# Designing an antibody against a bacterial imine deaminase

A helix-borne glutamate, met by three side-by-side partners from one antibody loop, is the most distinctive residue of this site on a bacterial reactive intermediate/imine deaminase. The surrounding surface is mostly helical, mixing charged and nonpolar side chains. Every structure and binding outcome here is a computer prediction, with no assay behind it.

Target sequence: MHTKIHSDKAPAALGPYSQGISTTNRLYISGQLGVDAATGKMPDEFAEQAALVMRNIGFILAEAGFEFKDIVKTTIFLSSMENFGVINEIYGAYFTEHKPARSCFEVGRLPKDAKVEIEVIAEK

Starting antibody Fv: VH: EVQLVQSGAEVKKPGESLKISCKGSGYNFTDDAIGWVRQMPGKGLEWMGDIYNDINYITYSEKFKVQVTISADKSISTAYLQWSSLKASDTAMYYCARRRRLGGTFVYSAFDYWGQGTLVTVSS VL: DIVMTQTPLSLSVTPGQPASISCRSSQSLVYPIPITNLHWYLQKPGQSPQLLIYKTSNRASGVPDRFSGSGSGTDFTLKISRVEAEDVGVYYCSQRLFFKTTFGQGTKVEIK

Structure prediction before any mutation:
Amino acid sequence: MHTKIHSDKAPAALGPYSQGISTTNRLYISGQLGVDAATGKMPDEFAEQAALVMRNIGFILAEAGFEFKDIVKTTIFLSSMENFGVINEIYGAYFTEHKPARSCFEVGRLPKDAKVEIEVIAEK
Amino acid sequence: EVQLVQSGAEVKKPGESLKISCKGSGYNFTDDAIGWVRQMPGKGLEWMGDIYNDINYITYSEKFKVQVTISADKSISTAYLQWSSLKASDTAMYYCARRRRLGGTFVYSAFDYWGQGTLVTVSS
Amino acid sequence: DIVMTQTPLSLSVTPGQPASISCRSSQSLVYPIPITNLHWYLQKPGQSPQLLIYKTSNRASGVPDRFSGSGSGTDFTLKISRVEAEDVGVYYCSQRLFFKTTFGQGTKVEIK
């Protein structure tokens, strides 16, 4: 059984996708952008976008009954690898003991001309 | 013994440029960050910005980001705060302070050591 | 910008008595992980600020155990269980969200 996951605290899915899909023991979270759901705005600065991405992931995890420690895979899409140091600081703050498998790479262009997008797979 | 030693007091006229310094010793300067904090006469503390040497990142308060430039010379363990054109309203005490990673990240960091302050007086 | 509001702005305390300072943020400082970047500093007369409490409740090195911090979300408190003469000065809370810092207005603590 596949359950659609939606948190009112995270940006709404405005296209042919869900914020997340859960199964019995697994959660797939769509790539999150640094959009503040309360204001609808995406800040210009990389560090603010990255922090909002992690916060949005957290809201979707919580809605599905998962925690950051349940994340097994992440993919980080960057508009520039110059931000690799900064993303490691912000992302790393959520993974003190458990560190998921990860891909991180530069892309040509992200939705809304975002500087960062992160997708997540979690498993219990 | 961690020490932050700031350059001496300055008396300037409006329109002049100024660069003040903060030299760190007793720790690995490159691994840690330096922040700048303004205190106007009789007023509270105002954060101006931080430089993160290890990750080549500078962040500014919105209020100050077009008014000052923060930089560092890692080879001499020195951070700088610089104005291209001083105003009388820039009269204040300026502190530098160190942040270091807590739990492996700058996300949780506080200002654990402070310089002695540099008094800048700008008068016509 | 996240605004930090301290109350009271001034506090006059009899030596040996407790003191309590409130700090309120204009928005929640909680990340999904329960770690909050709320810090407290003391600026004694004529001195540079010094770190007292970091991450809401952790005392900095050398800070006496009469100082304690607590709170979550938007509401935070610094307590001094027994105020001593050396505790006079201005106390500042600060937050750090998104690599940006803001300070409260400060609370001046004096001895009666």

Antibody residues are marked HC (heavy chain) or LC (light chain), and unmarked residues belong to the target. Numbering is sequential along each chain. Each round tests one substitution against the baseline, the best design so far.

## 1. HC Asp54Pro

What happens when HC Asp54Pro puts a rigid residue into CDR-H2?

Result: Computed binding is about the same, and the baseline stays. Neither residue makes steady contact with the target. A framework salt bridge from HC Lys65 to Glu45 disappears at little apparent cost.

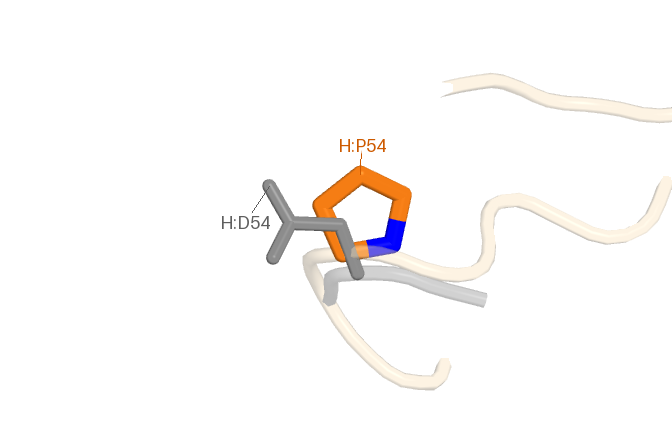
HC Asp54Pro is shown with the old side chain gray and the new one orange; target residues, blue in other close-ups, are too distant to draw. These views use one predicted model apiece and draw its polar contacts as dashes; the text goes by what most predictions agree on, which may be fewer bonds.

## 2. LC Val30Leu

Does LC Val30Leu, a longer side chain in CDR-L1, make a difference?

Result: Computed binding holds level, so valine remains. Neither side chain engages the target consistently, although neighboring LC Tyr31 now rests against Arg55.

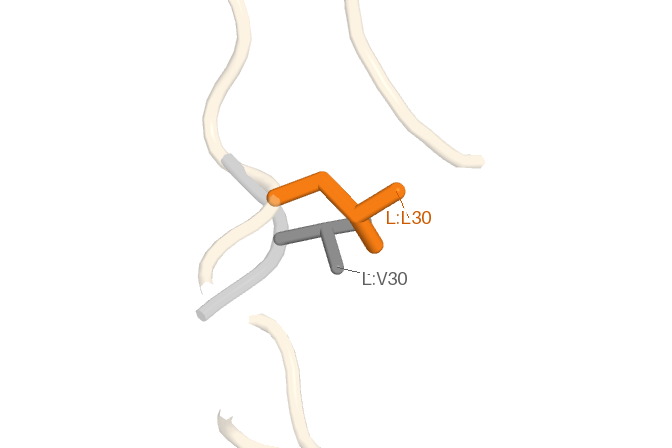
LC Val30Leu appears with no target residue close enough to draw.

## 3. LC Pro32Ser

How does CDR-L1 respond to the small, polar side chain of LC Pro32Ser?

Result: The substitution is computed to be roughly neutral and is not kept. Proline lies against Arg55, Gly58, Phe68 and Tyr94, whereas serine only hydrogen-bonds to Tyr94. That bond, with new contact between LC Tyr31 and Arg55, may offset the lost packing.

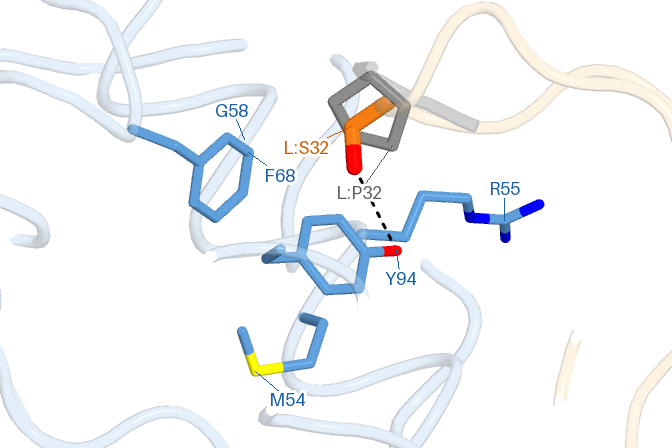
LC Pro32Ser is shown with target Arg55, Gly58, Phe68 and Tyr94.

## 4. LC Phe99Tyr

What does adding a hydroxyl in CDR-L3 through LC Phe99Tyr do?

Result: Computed binding goes down sharply, and phenylalanine stays. Tyrosine keeps the contacts with Ala47 and Ile90 and adds Ala51, while HC Tyr108 loses its packing against Ala93. The contacts do not clearly explain so large a drop, but burying a hydroxyl among nonpolar residues may be costly.

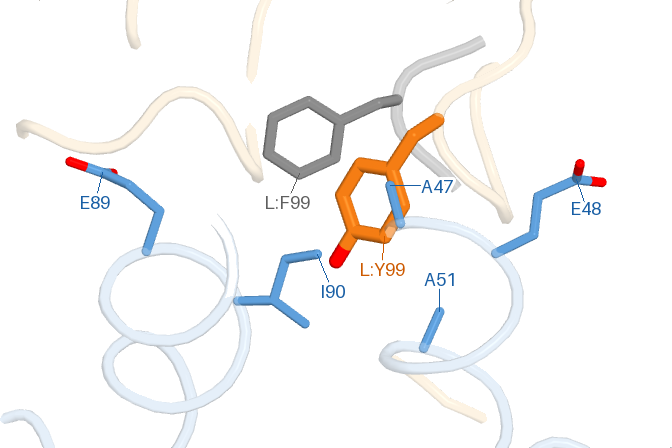
LC Phe99Tyr is shown with target Ala47, Ala51 and Ile90.

## 5. LC Lys100His

How does LC Lys100His fare, trading a CDR-L3 positive charge for a mostly neutral ring?

Result: There is little change in computed binding, and the baseline stands. Lysine's salt bridge to Glu45 becomes a hydrogen bond, histidine touches Glu48, and HC Thr59 also bonds to Glu45. The charge pair appears replaceable.

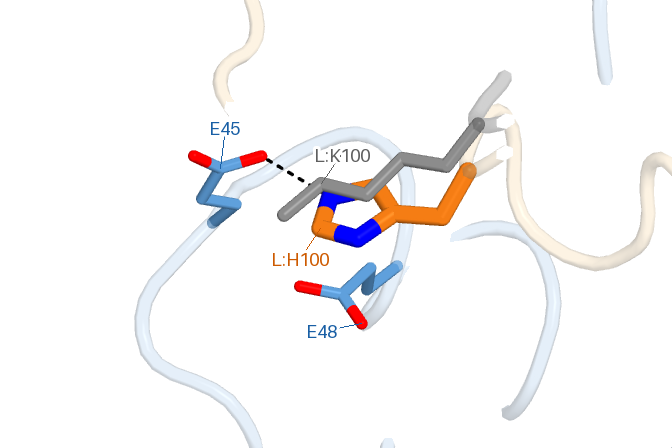
LC Lys100His appears beside target Glu45 and Glu48.

## 6. HC Phe106Gly

What follows when HC Phe106Gly removes a side chain from CDR-H3?

Result: This is computed to be strongly unfavorable and is discarded. Phenylalanine leans on Glu89 and hydrogen-bonds to it through the backbone. The glycine variant cannot be placed reliably on the target, perhaps because the loop loses both packing and stiffness.

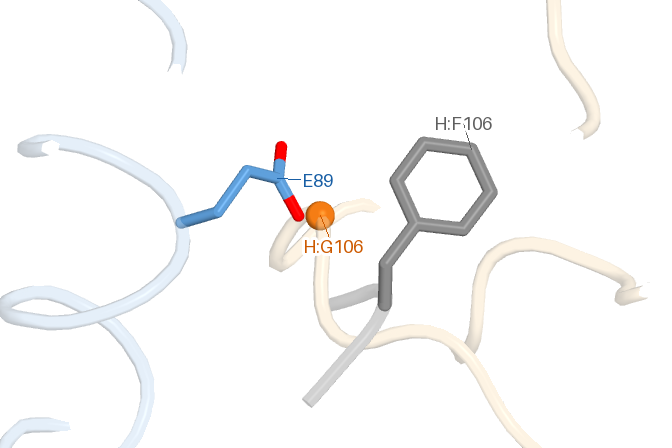
HC Phe106Gly is laid onto the earlier design's pose beside target Glu89.

## 7. HC Phe106Thr

And what of HC Phe106Thr, which offers a hydroxyl there?

Result: Computed binding goes down, so phenylalanine remains. Threonine preserves the backbone bond to Glu89 and adds a side-chain bond, but gives up the ring's packing. HC Asp54 also comes near Glu89, so repulsion may contribute.

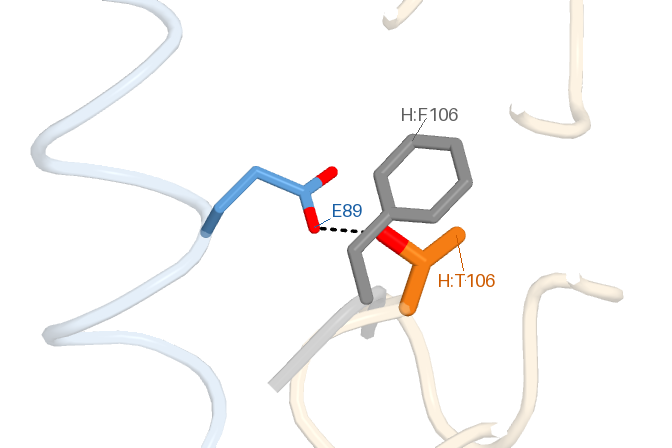
HC Phe106Thr is shown with target Glu89.

## 8. HC Thr105Ile

Next door, what is the effect of the nonpolar substitution HC Thr105Ile?

Result: It is computed to be unfavorable and is dropped. Isoleucine still touches Ala93 but loses threonine's hydrogen bonds to the backbone and side chain of Glu89, gaining nothing in return. HC Val107 and HC Tyr108 also lose packing, suggesting that its shape fits poorly.

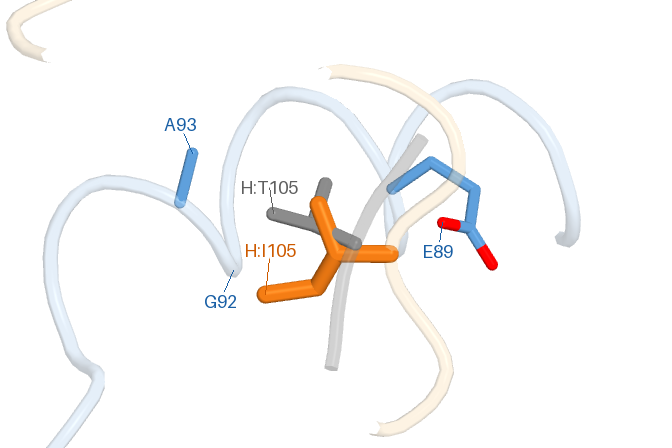
HC Thr105Ile appears with target Glu89, Gly92 and Ala93.

## 9. HC Arg101Lys

Does it matter that HC Arg101Lys exchanges one positive residue for another in CDR-H3?

Result: Computed binding goes down steeply, and arginine is retained. Arginine lies against Glu89 and forms a salt bridge with it, while lysine yields no trustworthy pose. Arginine's reach and flat guanidinium group, well matched to a carboxylate, probably matter beyond charge alone.

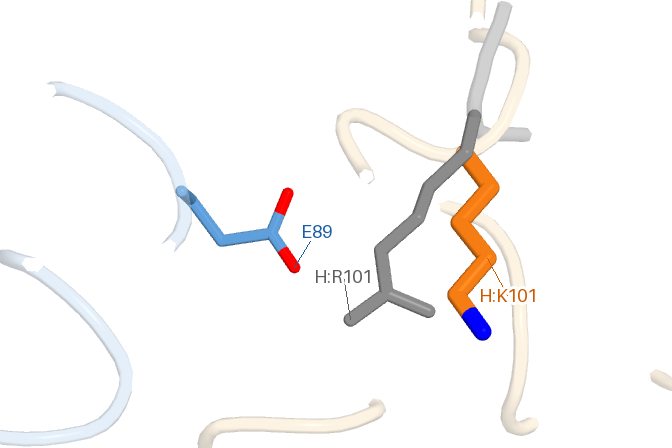
HC Arg101Lys is shown beside target Glu89.

## 10. LC Phe98Lys

What if LC Phe98Lys places a positive charge in CDR-L3 near Glu48?

Result: The change is computed to be highly unfavorable, leaving the baseline intact. Phenylalanine rests on Glu48 and Ala51. The lysine variant's placement is too uncertain to interpret, though losing a broad nonpolar surface is a plausible cause.

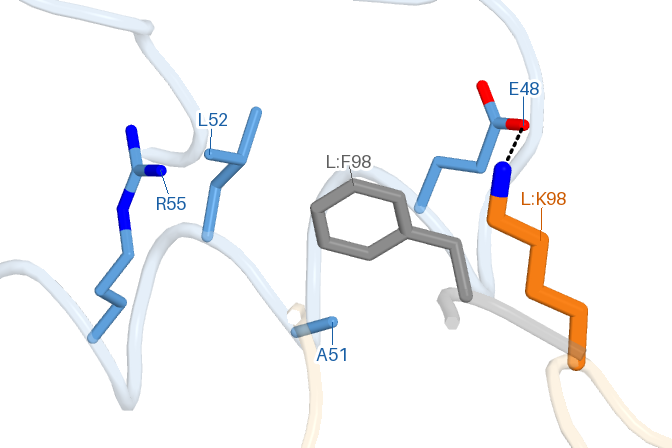
LC Phe98Lys appears with target Glu48, Ala51, Leu52 and Arg55.

## 11. LC Pro32Phe

How does an aromatic ring, introduced by LC Pro32Phe, affect CDR-L1?

Result: Computed binding goes up, and this becomes the baseline. Phenylalanine keeps proline's contacts with Arg55, Gly58 and Phe68 and exchanges Tyr94 for Phe59. LC Tyr31 now touches Arg55 and makes a backbone hydrogen bond to Tyr94. Having no side chain, Gly58 likely leaves room for a ring beside the target's phenylalanines.

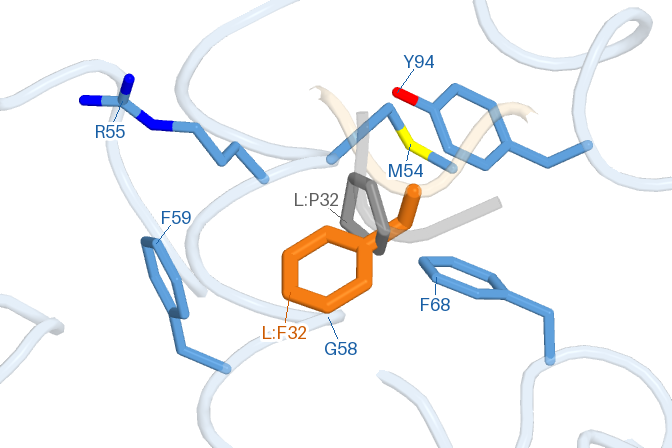
LC Pro32Phe is shown with target Arg55, Gly58, Phe59, Phe68 and Tyr94.

## 12. HC Ile55Phe

What does the added bulk of HC Ile55Phe do in CDR-H2?

Result: The substitution is computed to be favorable and is carried forward. The ring covers Gly85 and Val86, as isoleucine does, and extends to Glu89. HC Tyr57 gains a hydrogen bond to the Ala47 backbone. These gains seem to outweigh the packing that CDR-H3 loses at Ala93.

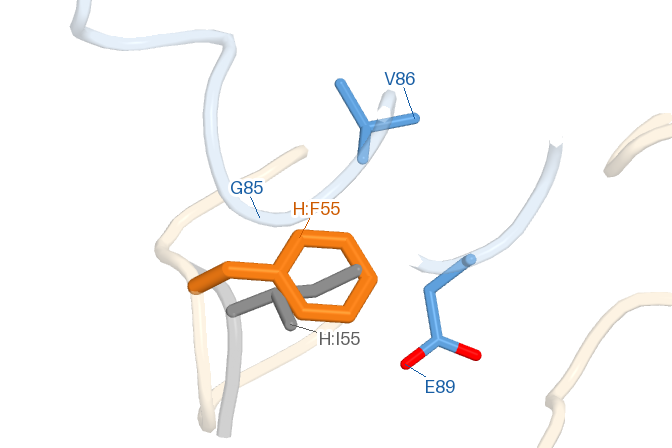
HC Ile55Phe appears with target Gly85, Val86 and Glu89.

## 13. LC Phe32Leu

How does LC Phe32Leu, nonpolar but not aromatic, compare?

Result: Computed binding goes down, and phenylalanine keeps its place. Leucine touches only Tyr94, leaving the patch formed by Arg55, Gly58, Phe59 and Phe68. Hydrophobicity alone apparently cannot replace the ring's size and shape.

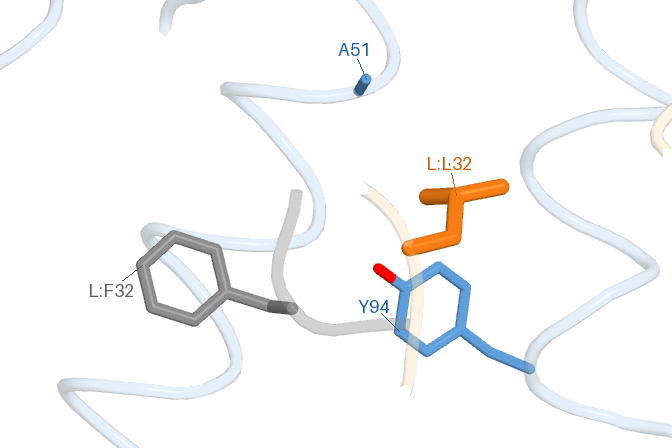
LC Phe32Leu is shown with target Ala51 and Tyr94, the old binder laid onto the new pose.

## 14. HC Thr105Leu

What happens in CDR-H3 with HC Thr105Leu?

Result: Computed binding goes up, giving a new baseline. Threonine's hydrogen bonds to Glu89 vanish, but leucine nestles against Glu89 and Gly92. HC Val107 gains packing and a backbone bond to Glu89, and HC Tyr108 settles back onto Ala93, though HC Tyr57 leaves Ala47. Leucine branches farther from the backbone than isoleucine, which may explain their opposite outcomes, although the baselines also differ.

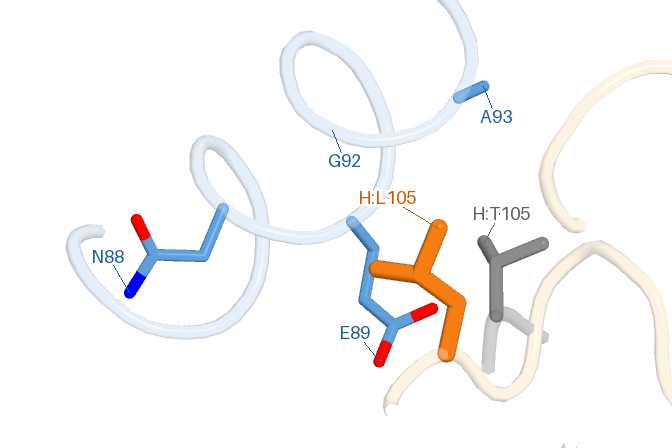
HC Thr105Leu appears with target Asn88, Glu89, Gly92 and Ala93.

## 15. LC Val30Leu

What does LC Val30Leu do on the present baseline?

Result: This time it is computed to be unfavorable, and valine stays. Unlike in round 2, valine now rests against Arg55, while leucine finds no stable contact. A once neutral substitution seems to carry a cost when the position joins the interface.

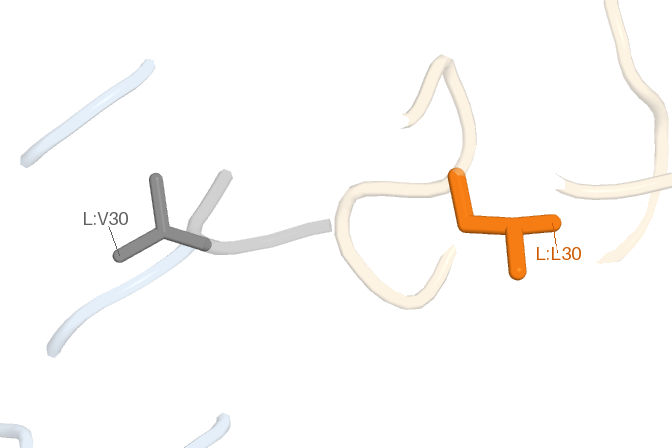
LC Val30Leu is shown with the old binder laid onto the new pose and no target residue near enough to draw.

## 16. LC Phe32Ser

How does the design respond to LC Phe32Ser?

Result: Computed binding goes down by a wide margin, so the baseline holds. Serine only grazes Met54, Arg55 and Tyr94 in place of the ring's broad contact. LC Val30 leaves Arg55 and LC Tyr31 loses its bond to Tyr94, suggesting that the ring also positions its neighbors.

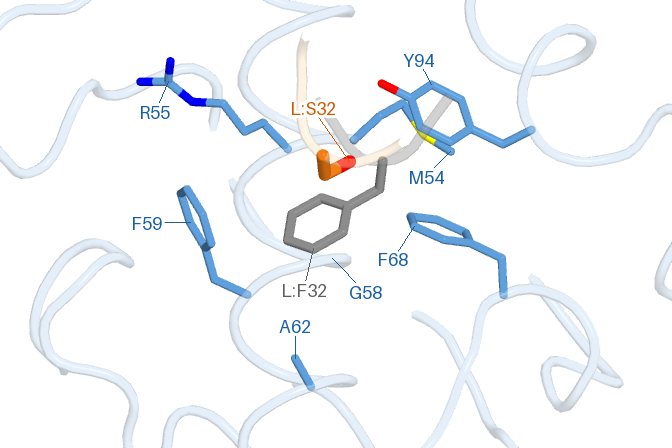
LC Phe32Ser appears with target Met54, Arg55, Gly58, Phe59, Phe68 and Tyr94.

## 17. LC Phe98Met

What comes of LC Phe98Met, a flexible nonpolar side chain in CDR-L3?

Result: Methionine is computed to be unfavorable and is not adopted. Phenylalanine by now spans Ala51, Ile90 and Tyr94, and methionine misses Ala51. The wider ring probably bridges this surface better.

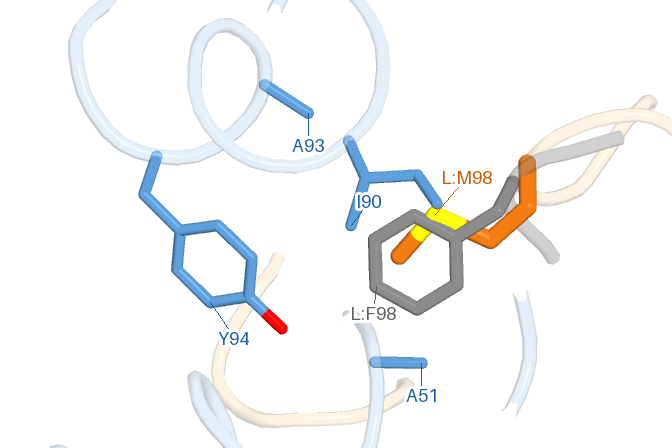
LC Phe98Met is shown with target Ala51, Ile90, Ala93 and Tyr94.

## What this target wants

The best design combines LC Pro32Phe, HC Ile55Phe and HC Thr105Leu. Its computed binding is far better than the starting design's, and its interface is predicted with confidence.

Final sequence: VH: EVQLVQSGAEVKKPGESLKISCKGSGYNFTDDAIGWVRQMPGKGLEWMGDIYNDFNYITYSEKFKVQVTISADKSISTAYLQWSSLKASDTAMYYCARRRRLGGLFVYSAFDYWGQGTLVTVSS VL: DIVMTQTPLSLSVTPGQPASISCRSSQSLVYFIPITNLHWYLQKPGQSPQLLIYKTSNRASGVPDRFSGSGSGTDFTLKISRVEAEDVGVYYCSQRLFFKTTFGQGTKVEIK

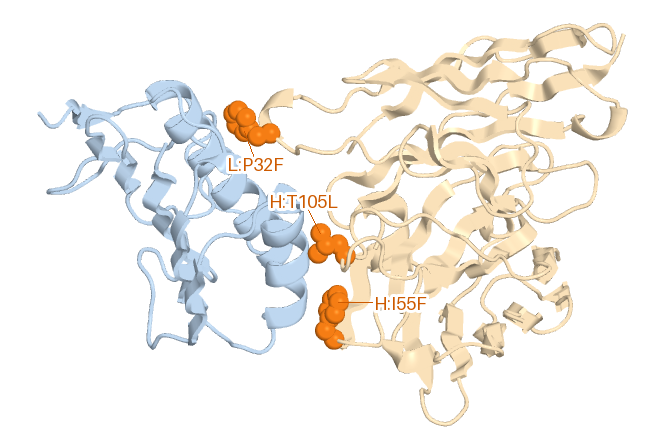
The whole final complex shows the target in pale blue, the binder in pale orange and the changed side chains as orange spheres.

The predictions favor surrounding Glu89 with a salt bridge from HC Arg101, backbone hydrogen bonds from HC Phe106 and HC Val107, and packing from HC Phe55, HC Leu105 and HC Phe106. They also favor large nonpolar side chains over the target's helical glycines: LC Phe32 at Gly58, HC Phe55 at Gly85 and HC Leu105 at Gly92. Around Ile90, LC Phe98 and LC Phe99 are preferred, as is LC Val30 beside Arg55. Salt bridges to Glu45 appear dispensable.

The predictions disfavor shrinking the rings of LC Phe32, LC Phe98 or HC Phe106, and adding a hydroxyl to LC Phe99. They also warn against treating similar residues as equivalent: lysine does not stand in for HC Arg101, and isoleucine does not bring the computed gain of HC Leu105.